# Antibody Fv design against a Chloroflexota acylphosphatase

Target, acylphosphatase from Chloroflexota (residues unprefixed): MTKSQLEKRLHATVEGQVQGVGFRYFVLEAAQALNLVGWVRNTYRGEVELVAEGAQEQLDRLLRLVQRGPSMSYVANVRVSWEEPTGDYDRFQVVASL

Starting Fv (heavy chain H:, light chain L:, each numbered sequentially): VH: QVQLQESGPGLVKPSETLSLTCTVSGGSISSSAYNYGWIRQPPGKGLEWIGSIEDDGSTNYNPSLKSRVTISVDTSKNQFSLKMNSMTAADTAVYYCARTDFVVRLSSDILDYKPSAYWGQGTLVTVSS VL: QSALTQPPSVSGAPGQRVAISCTGSSANIGGGPNVHWYQQLPRTAPKLLIYGNNNRPSGVPDRFSGSQSGTSASLVITGLQPEDEADYFCQSYDLSLKDKVFGTGTKVTVL

Here is the predicted structure of the unmutated complex.
Amino acid sequence: MTKSQLEKRLHATVEGQVQGVGFRYFVLEAAQALNLVGWVRNTYRGEVELVAEGAQEQLDRLLRLVQRGPSMSYVANVRVSWEEPTGDYDRFQVVASL
Amino acid sequence: QVQLQESGPGLVKPSETLSLTCTVSGGSISSSAYNYGWIRQPPGKGLEWIGSIEDDGSTNYNPSLKSRVTISVDTSKNQFSLKMNSMTAADTAVYYCARTDFVVRLSSDILDYKPSAYWGQGTLVTVSS
Amino acid sequence: QSALTQPPSVSGAPGQRVAISCTGSSANIGGGPNVHWYQQLPRTAPKLLIYGNNNRPSGVPDRFSGSQSGTSASLVITGLQPEDEADYFCQSYDLSLKDKVFGTGTKVTVL
């Protein structure tokens, strides 16, 4: 992934029955298959938080997948912020929970 | 290549605590965000979900069992565990550990979840006085 | 009580087609959660057979297929083989219970 291909930054926070249901792995696999960089984590508030940077089209696809979630999850809400890419990431990874 | 194996006592006295461990090989708990779970099956009966855990300690429990179940993970040993208090004869079952997997099929715009894609061989736990 | 209802048994001769129903409600199958199917051969652990309503994992023969409509799902076995004699369980997620739910199980007998 070259930084010149970064169009946008997606910052999303997923609320609902979203922890303990494989949600972080769901996001990791989707982001990697979509050639996106960034991170995903659980929060101590019971949410899944993610940041992804890349092409707008692929970020839109990631967001649609996140709004659906894995089959054991229940996504009640997704808070979304579209931001300018930082270029700080070279891969997509699961990071430490906060 | 991922393999799961249950270990623990096969006999538990009524009112005592069941303690089982699932050892994961062929993959690391700490390097993944997979969901690891416990499922049980009373002899001749169906499957009952007990609960699950991820590598960060996040849990999800069957509400009917939640008051007496604790699932924990030890990433340094690549293991996760089940403790179930106040065992009764009704808890006699084969206990399985299991792990999820995912398949990404972007050509059809489908990302899907394989719940319990990998299972341990199961261990019979009998609750008898 | 079980949240997903399956017939206790079905049978067929080798080469025949059998279907197994899995009946739920708007709180599970009808509400969005997918249906998964497990095959359990005698004295073995269950094996994932169908996931996400209609997808076969690698190694599962194409004579096994799944479908979902409304609040119900169906597993179909065509070209029934003696080795298909097993117990079959459906599984979904129940939005009201906030938990996994399994079907009651169906024994397939090959005549």

All structures and binding effects were predicted from computer-generated interfaces, not measured.

## 1. H:Asp56 and H:Leu106

Engineered into the starting design, H:p.Asp56Ser and H:p.Leu106Val were predicted to loosen binding. In CDR-H2, H:Asp56 had formed a salt bridge with Arg24 and hydrogen-bonded to Asn42 and Ser97. In CDR-H3, H:Leu106 had rested against Ala33 and Leu34. The mutant could not be placed reliably, and either the lost charge or the shorter hydrophobic side chain could have been responsible.

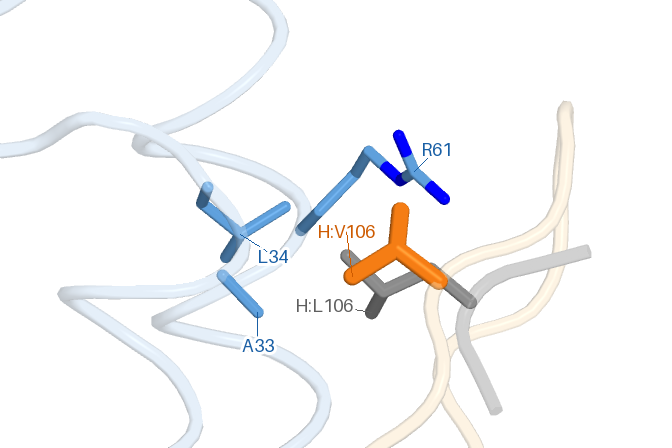
H:p.Leu106Val near Ala33, Leu34 and Arg61, with the old side chain gray, the new one orange and target residues blue. Dashes in these pictures mark polar contacts in a single prediction; some don't hold up in repeat predictions, and the text doesn't count them.

## 2. H:Asn35 and H:Glu54

The H:p.Asn35Ser, H:p.Glu54Lys variant was expected to bind worse. H:Asn35 in CDR-H1 and H:Glu54 in CDR-H2 had hydrogen-bonded to the backbone of the Gly20–Gly22 loop, and the glutamate had paired with Arg24. Lysine plausibly turned that attraction into repulsion, though the mutant's pose was uncertain and neither mutation was tested alone.

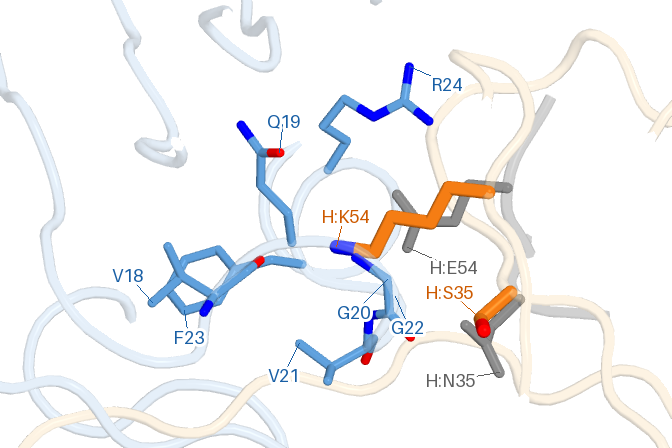
H:p.Glu54Lys and H:p.Asn35Ser laid onto the earlier pose, beside target residues Val18 to Arg24.

## 3. H:Ser58

H:p.Ser58Gly, within CDR-H2, was predicted to disfavor binding. The serine had hydrogen-bonded to Asn42 on a target strand, and no dependable pose emerged without it. Glycine lacks the hydroxyl and makes a loop more flexible, either of which may have mattered.

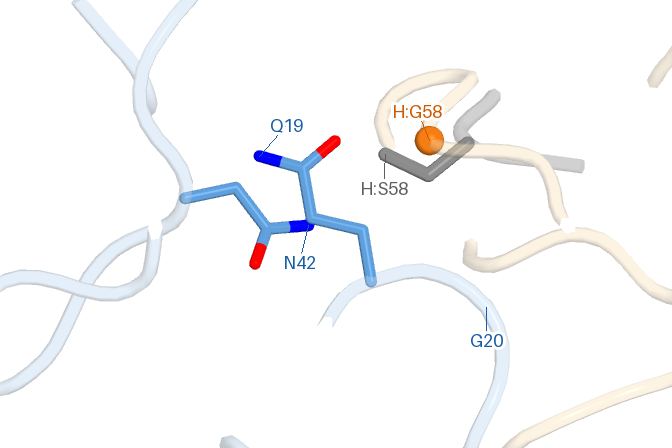
H:p.Ser58Gly near Gln19, Gly20 and Asn42.

## 4. H:Ser116

Engineered into the running best, still the starting design, H:p.Ser116Lys was predicted to tighten binding greatly and was carried forward. Neither side chain made steady contact from this CDR-H3 position, so the effect was presumably indirect. The pose shifted: H:Glu54 gained hydrogen bonds to Asn42 and the Gly20 backbone, H:Asn35 settled against Gly20, and H:Tyr34 let go of Tyr25.

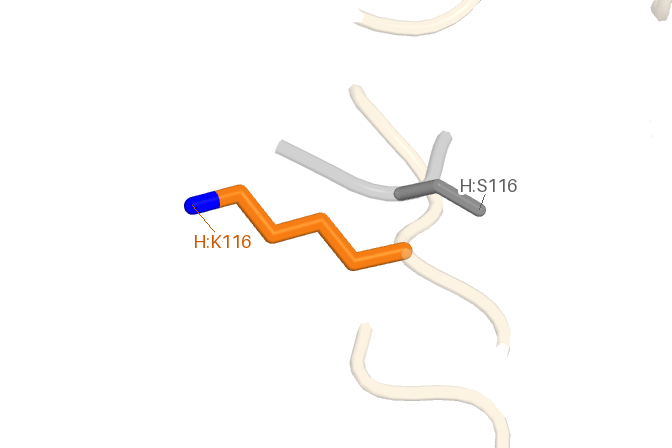
H:p.Ser116Lys, with no target residue close enough to draw.

## 5. H:Ala33, H:Thr59, H:Tyr113 and L:Tyr51

The variant with H:p.Ala33Tyr, H:p.Thr59Tyr, H:p.Tyr113Phe and L:p.Tyr51Met was expected to bind far worse. H:Tyr113 in CDR-H3 had hydrogen-bonded to the Val21 backbone while lying against Pro70, Ser71 and Met72. Phenylalanine, lacking the hydroxyl, lost that bond and leaned on Gly22, Phe26 and Pro70. Framework L:Met51 kept Met72 but lost Ser71, H:Tyr33 stayed on Tyr25, and H:Tyr59 made no lasting contact. A weaker hold on the Pro70–Met72 loop was one possible cause.

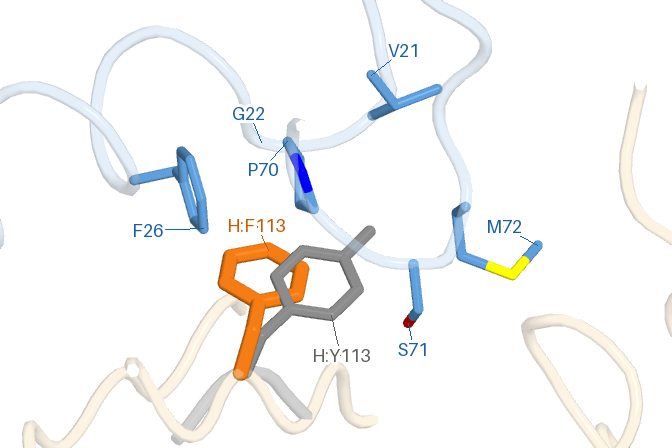
H:p.Tyr113Phe among Val21, Gly22, Phe26, Pro70, Ser71 and Met72.

## 6. H:Asp55 and H:Asp56

H:p.Asp55Phe and H:p.Asp56Tyr within CDR-H2 were predicted to disfavor binding strongly. Both aspartates had formed salt bridges with Arg24, while H:Asp55 had hydrogen-bonded to Tyr25 and H:Asp56 to Asn42. The mutant had no trustworthy pose, suggesting that bulky, neutral rings were poor substitutes for carboxylates around the arginine.

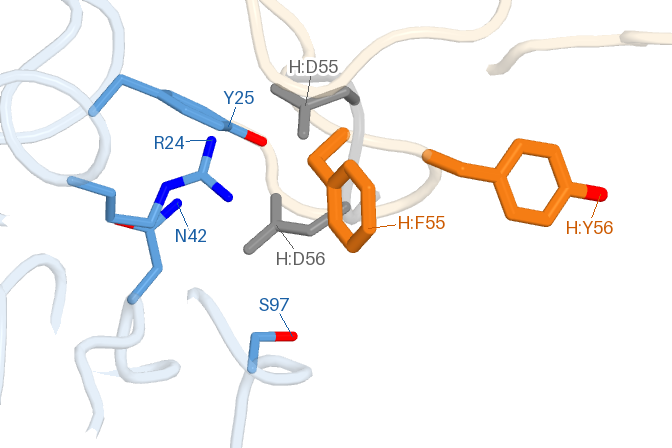
H:p.Asp55Phe and H:p.Asp56Tyr laid onto the earlier pose, near Arg24, Tyr25, Asn42 and Ser97.

## 7. H:Tyr113

Engineered into the running best, H:p.Tyr113Gly was predicted to loosen binding sharply. The tyrosine had bridged the Val21 backbone and the Pro70–Met72 loop, and without it the complex could not be modelled with confidence. Tested alone, this mutation pointed to the side chain as an anchor.

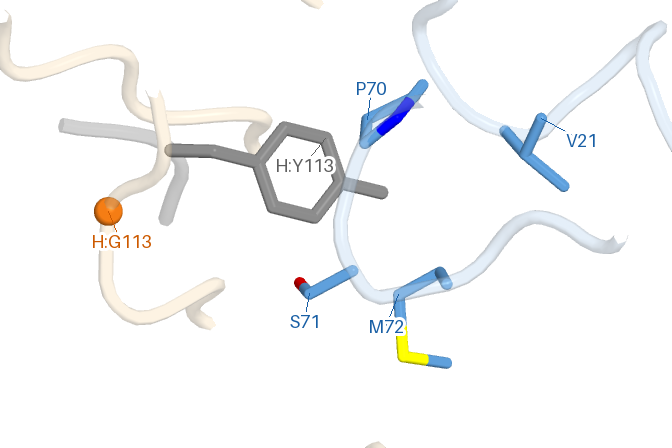
H:p.Tyr113Gly near Val21, Pro70, Ser71 and Met72.

## 8. H:Thr100, H:Ser108, H:Lys116 and L:Pro33

The variant with H:p.Thr100Val, H:p.Ser108Gly, H:p.Lys116Arg and L:p.Pro33Asp was expected to bind worse. In CDR-L1, proline had lain against Tyr74, a nonpolar contact that aspartate did not keep. H:Arg116 only grazed Tyr25, and the other mutated positions stayed out of steady contact. The pose moved, taking H:Asn35 off Gly20 and breaking the H:Asp55–Tyr25 hydrogen bond, but no single mutation could be blamed.

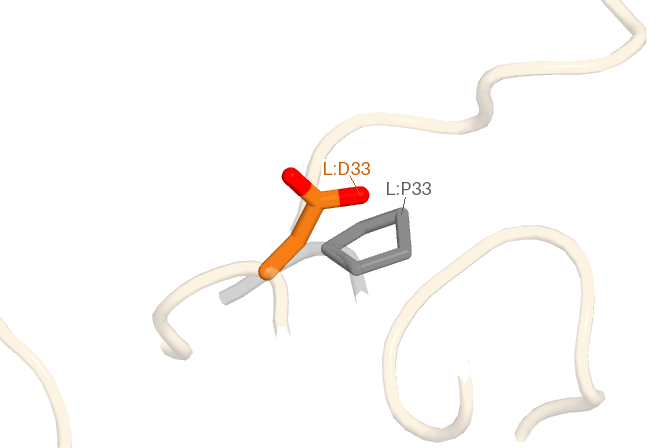
L:p.Pro33Asp, with the old binder laid onto the new pose and no target residue close enough to draw.

## 9. H:Glu54, H:Phe102, L:Asn34 and L:Tyr51

Together, H:p.Glu54Arg, H:p.Phe102Met, L:p.Asn34Ser and L:p.Tyr51Gln were predicted to disfavor binding strongly. H:Glu54 had engaged Gly20, Arg24 and Asn42, and H:Phe102 had covered Gly20–Gly22. L:Asn34 had hydrogen-bonded to the Ser71 backbone, beside L:Tyr51 on Ser71 and Met72. No reliable pose resulted. A positive charge facing Arg24 was again a suspect, as was the loss of aromatic packing.

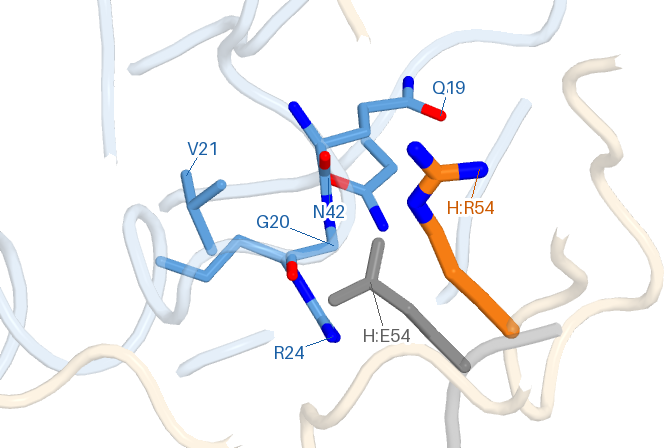
H:p.Glu54Arg laid onto the earlier pose, near Gln19, Gly20, Val21, Arg24 and Asn42.

## 10. H:Val104, H:Tyr113, L:Gly31 and L:Tyr51

Engineered into the running best, H:p.Val104Leu, H:p.Tyr113Gln, L:p.Gly31Asp and L:p.Tyr51Ser were predicted to loosen binding greatly. In a shifted pose, H:Gln113 touched only Phe26, L:Ser51 left Ser71 and Met72, and L:Asp31 lost the glycine's faint contact with Tyr74. H:Leu104 lay on Glu29 and Ala30, where valine had met Phe26 and Glu29. Replacing both tyrosines with smaller polar residues may have released the Pro70–Met72 loop.

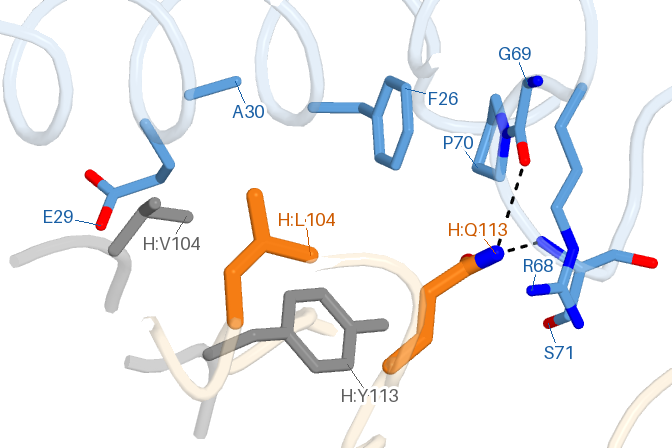
H:p.Tyr113Gln and H:p.Val104Leu near Phe26, Glu29, Ala30, Pro70 and Ser71, with the old binder laid onto the new pose.

## 11. H:Ser58 and H:Leu106

The H:p.Ser58Thr, H:p.Leu106Phe variant was expected to bind better and became the running best. Threonine retained a hydroxyl and kept serine's hydrogen bond and packing with Asn42. Leucine had only brushed Ala33, whereas the larger phenylalanine lay against Ala30 and Ala33, whose small side chains presumably left room on the helix. H:Asp109 gained a salt bridge with Arg61, while H:Leu111 came off Glu29 and Ala30. Neither mutation could be credited alone.

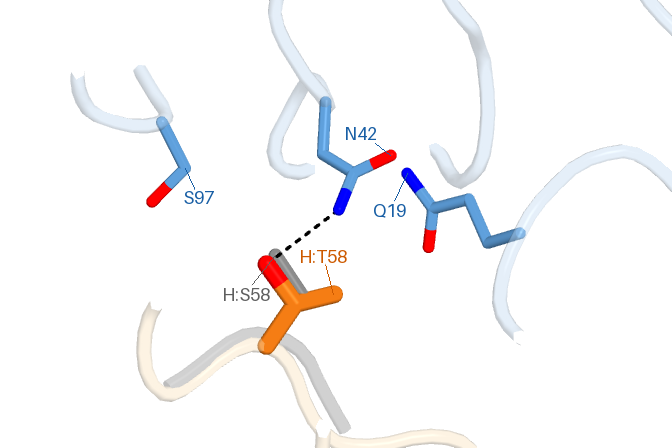
H:p.Ser58Thr near Gln19, Asn42 and Ser97.

## 12. H:Tyr36, H:Gly57, H:Asp112 and L:Asp99

H:p.Tyr36Leu, H:p.Gly57Glu, H:p.Asp112Glu and L:p.Asp99Asn, all within CDRs, were predicted to favor binding and were carried forward together. None of these positions steadily touched the target before or after. The backbone of L:Gly31 gained a hydrogen bond to Tyr74, but the contacts otherwise left the improvement unexplained.

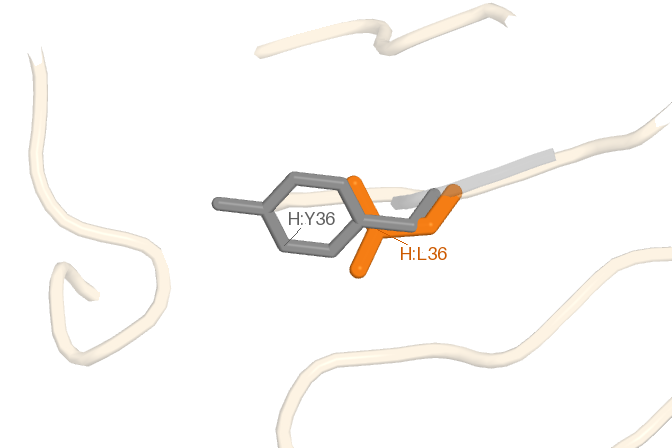
H:p.Tyr36Leu, with no target residue close enough to draw.

## 13. H:Asp55

Engineered into the running best, H:p.Asp55Tyr was predicted to loosen binding. Tyrosine kept the hydrogen bond and packing with Tyr25 but gave up the salt bridge with Arg24. Nearby, H:Asp56 and H:Thr58 traded their hydrogen bonds to Asn42 for bonds to Ser97. The small acidic side chain seemed to matter both for its charge and for keeping CDR-H2 in position.

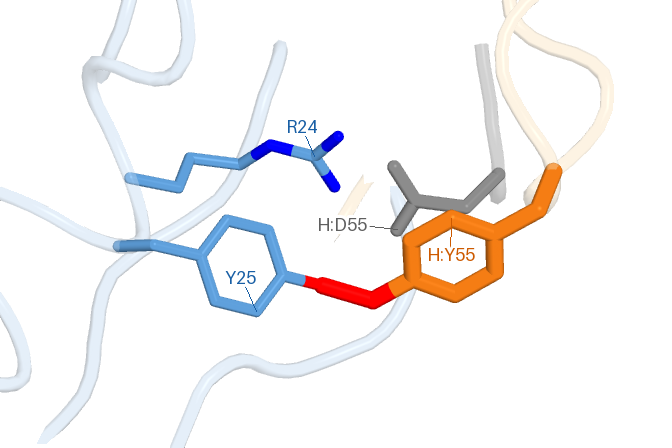
H:p.Asp55Tyr beside Arg24 and Tyr25.

## 14. H:Asn35

The H:p.Asn35Pro variant was expected to bind far worse. Proline sat against Gly20 as asparagine had, and the only evident loss was the packing of H:Asp55 on Tyr25, which hardly explained so large a drop. Proline's rigid ring and missing backbone NH may have strained CDR-H1.

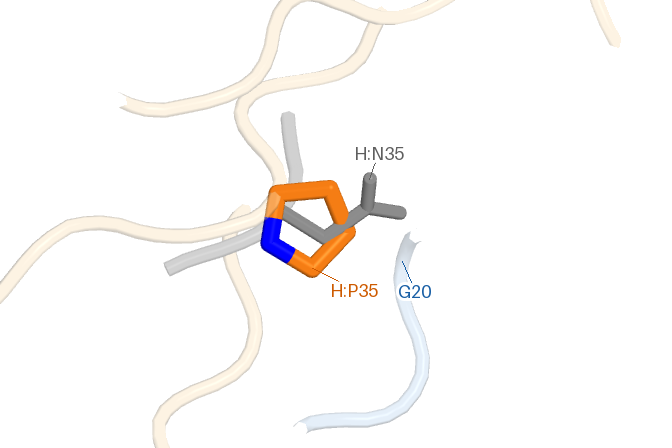
H:p.Asn35Pro beside Gly20.

## 15. H:Arg105 and H:Phe106

H:p.Arg105Lys and H:p.Phe106Leu within CDR-H3 had a roughly neutral predicted influence on binding and were not kept. Lysine, like arginine, only skimmed Glu29. The restored leucine lightly touched Glu29 and Ala33, where phenylalanine had packed against Ala33. The ring therefore seemed dispensable here, which cautioned against crediting it for the gain in mutant 11.

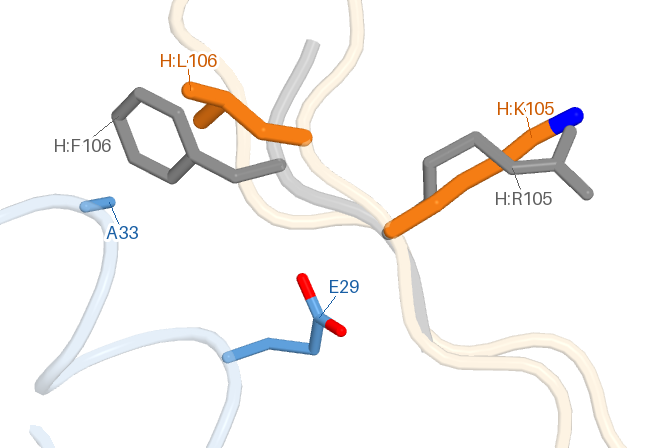
H:p.Phe106Leu and H:p.Arg105Lys near Glu29 and Ala33.

## 16. L:Gly52

Engineered into the running best, L:p.Gly52Leu was predicted to loosen binding greatly. This CDR-L2 position was only marginally in contact with Ser71 either way. However, L:Asn34 lost its hydrogen bond to the Ser71 backbone, and L:Tyr51 and H:Pro115 both came off Met72. The added bulk probably displaced the residues holding that loop.

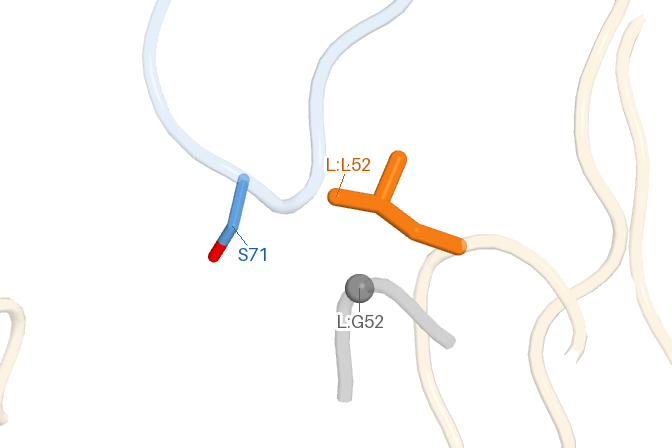
L:p.Gly52Leu beside Ser71.

## 17. L:Gly32

The L:p.Gly32Lys variant was expected to bind about equally and was not kept. Like glycine, lysine scarcely reached Tyr74 from CDR-L1. H:Glu54 gained packing on Gln19 and L:Asn34 a hydrogen bond to the Ser73 backbone, without evident benefit. This peripheral position apparently had room for a long side chain.

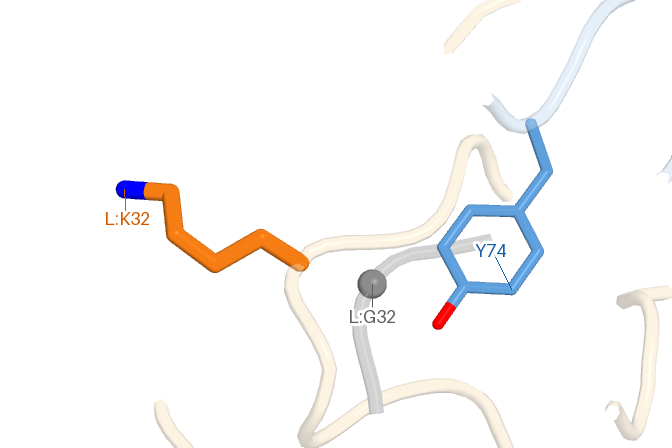
L:p.Gly32Lys beside Tyr74.

## The final design and what the target wants

Mutant 12 was the overall best, with a confidently modelled interface and far better predicted binding than the start. It carried H:p.Tyr36Leu, H:p.Gly57Glu, H:p.Ser58Thr, H:p.Leu106Phe, H:p.Asp112Glu, H:p.Ser116Lys and L:p.Asp99Asn.

Final sequences: VH: QVQLQESGPGLVKPSETLSLTCTVSGGSISSSAYNLGWIRQPPGKGLEWIGSIEDDETTNYNPSLKSRVTISVDTSKNQFSLKMNSMTAADTAVYYCARTDFVVRFSSDILEYKPKAYWGQGTLVTVSS VL: QSALTQPPSVSGAPGQRVAISCTGSSANIGGGPNVHWYQQLPRTAPKLLIYGNNNRPSGVPDRFSGSQSGTSASLVITGLQPEDEADYFCQSYDLSLKNKVFGTGTKVTVL

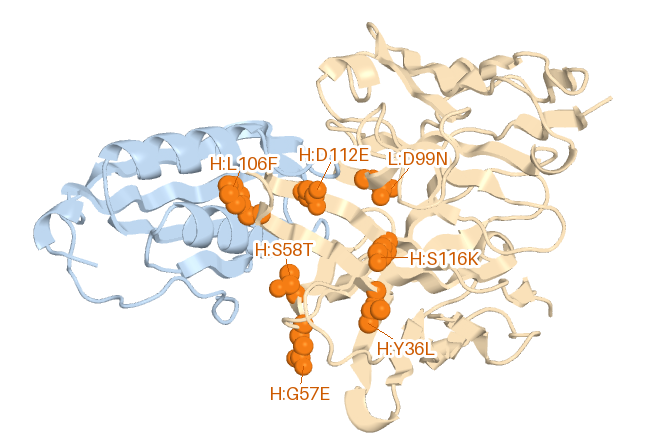
The whole final complex, with the target pale blue, the binder pale orange and side chains that differ from the start as orange spheres.

The predictions favored acidic side chains at H:54, H:55 and H:56 around Arg24, and a small hydroxyl-bearing residue at H:58 for Asn42. They favored tyrosine at H:113, linking the Val21 backbone to Pro70–Met72, with L:Tyr51, L:Asn34 and H:Pro115 supporting that loop. Hydrophobic residues completed the modelled interface: H:Phe102 over Gly20–Gly22, H:Val104, H:Leu111 and phenylalanine or leucine at H:106 along the Tyr25–Ala33 helix, and L:Pro33 against Tyr74. Lysine at H:116 was strongly favored despite making no steady contact.

The predictions argued against glycine at H:58 or H:113, proline at H:35, bulk at L:52 and an aromatic ring at H:55. Positive charge at H:54, loss of the H:56 carboxylate and replacement of L:Tyr51 also looked unfavorable, though these were only tested alongside other mutations.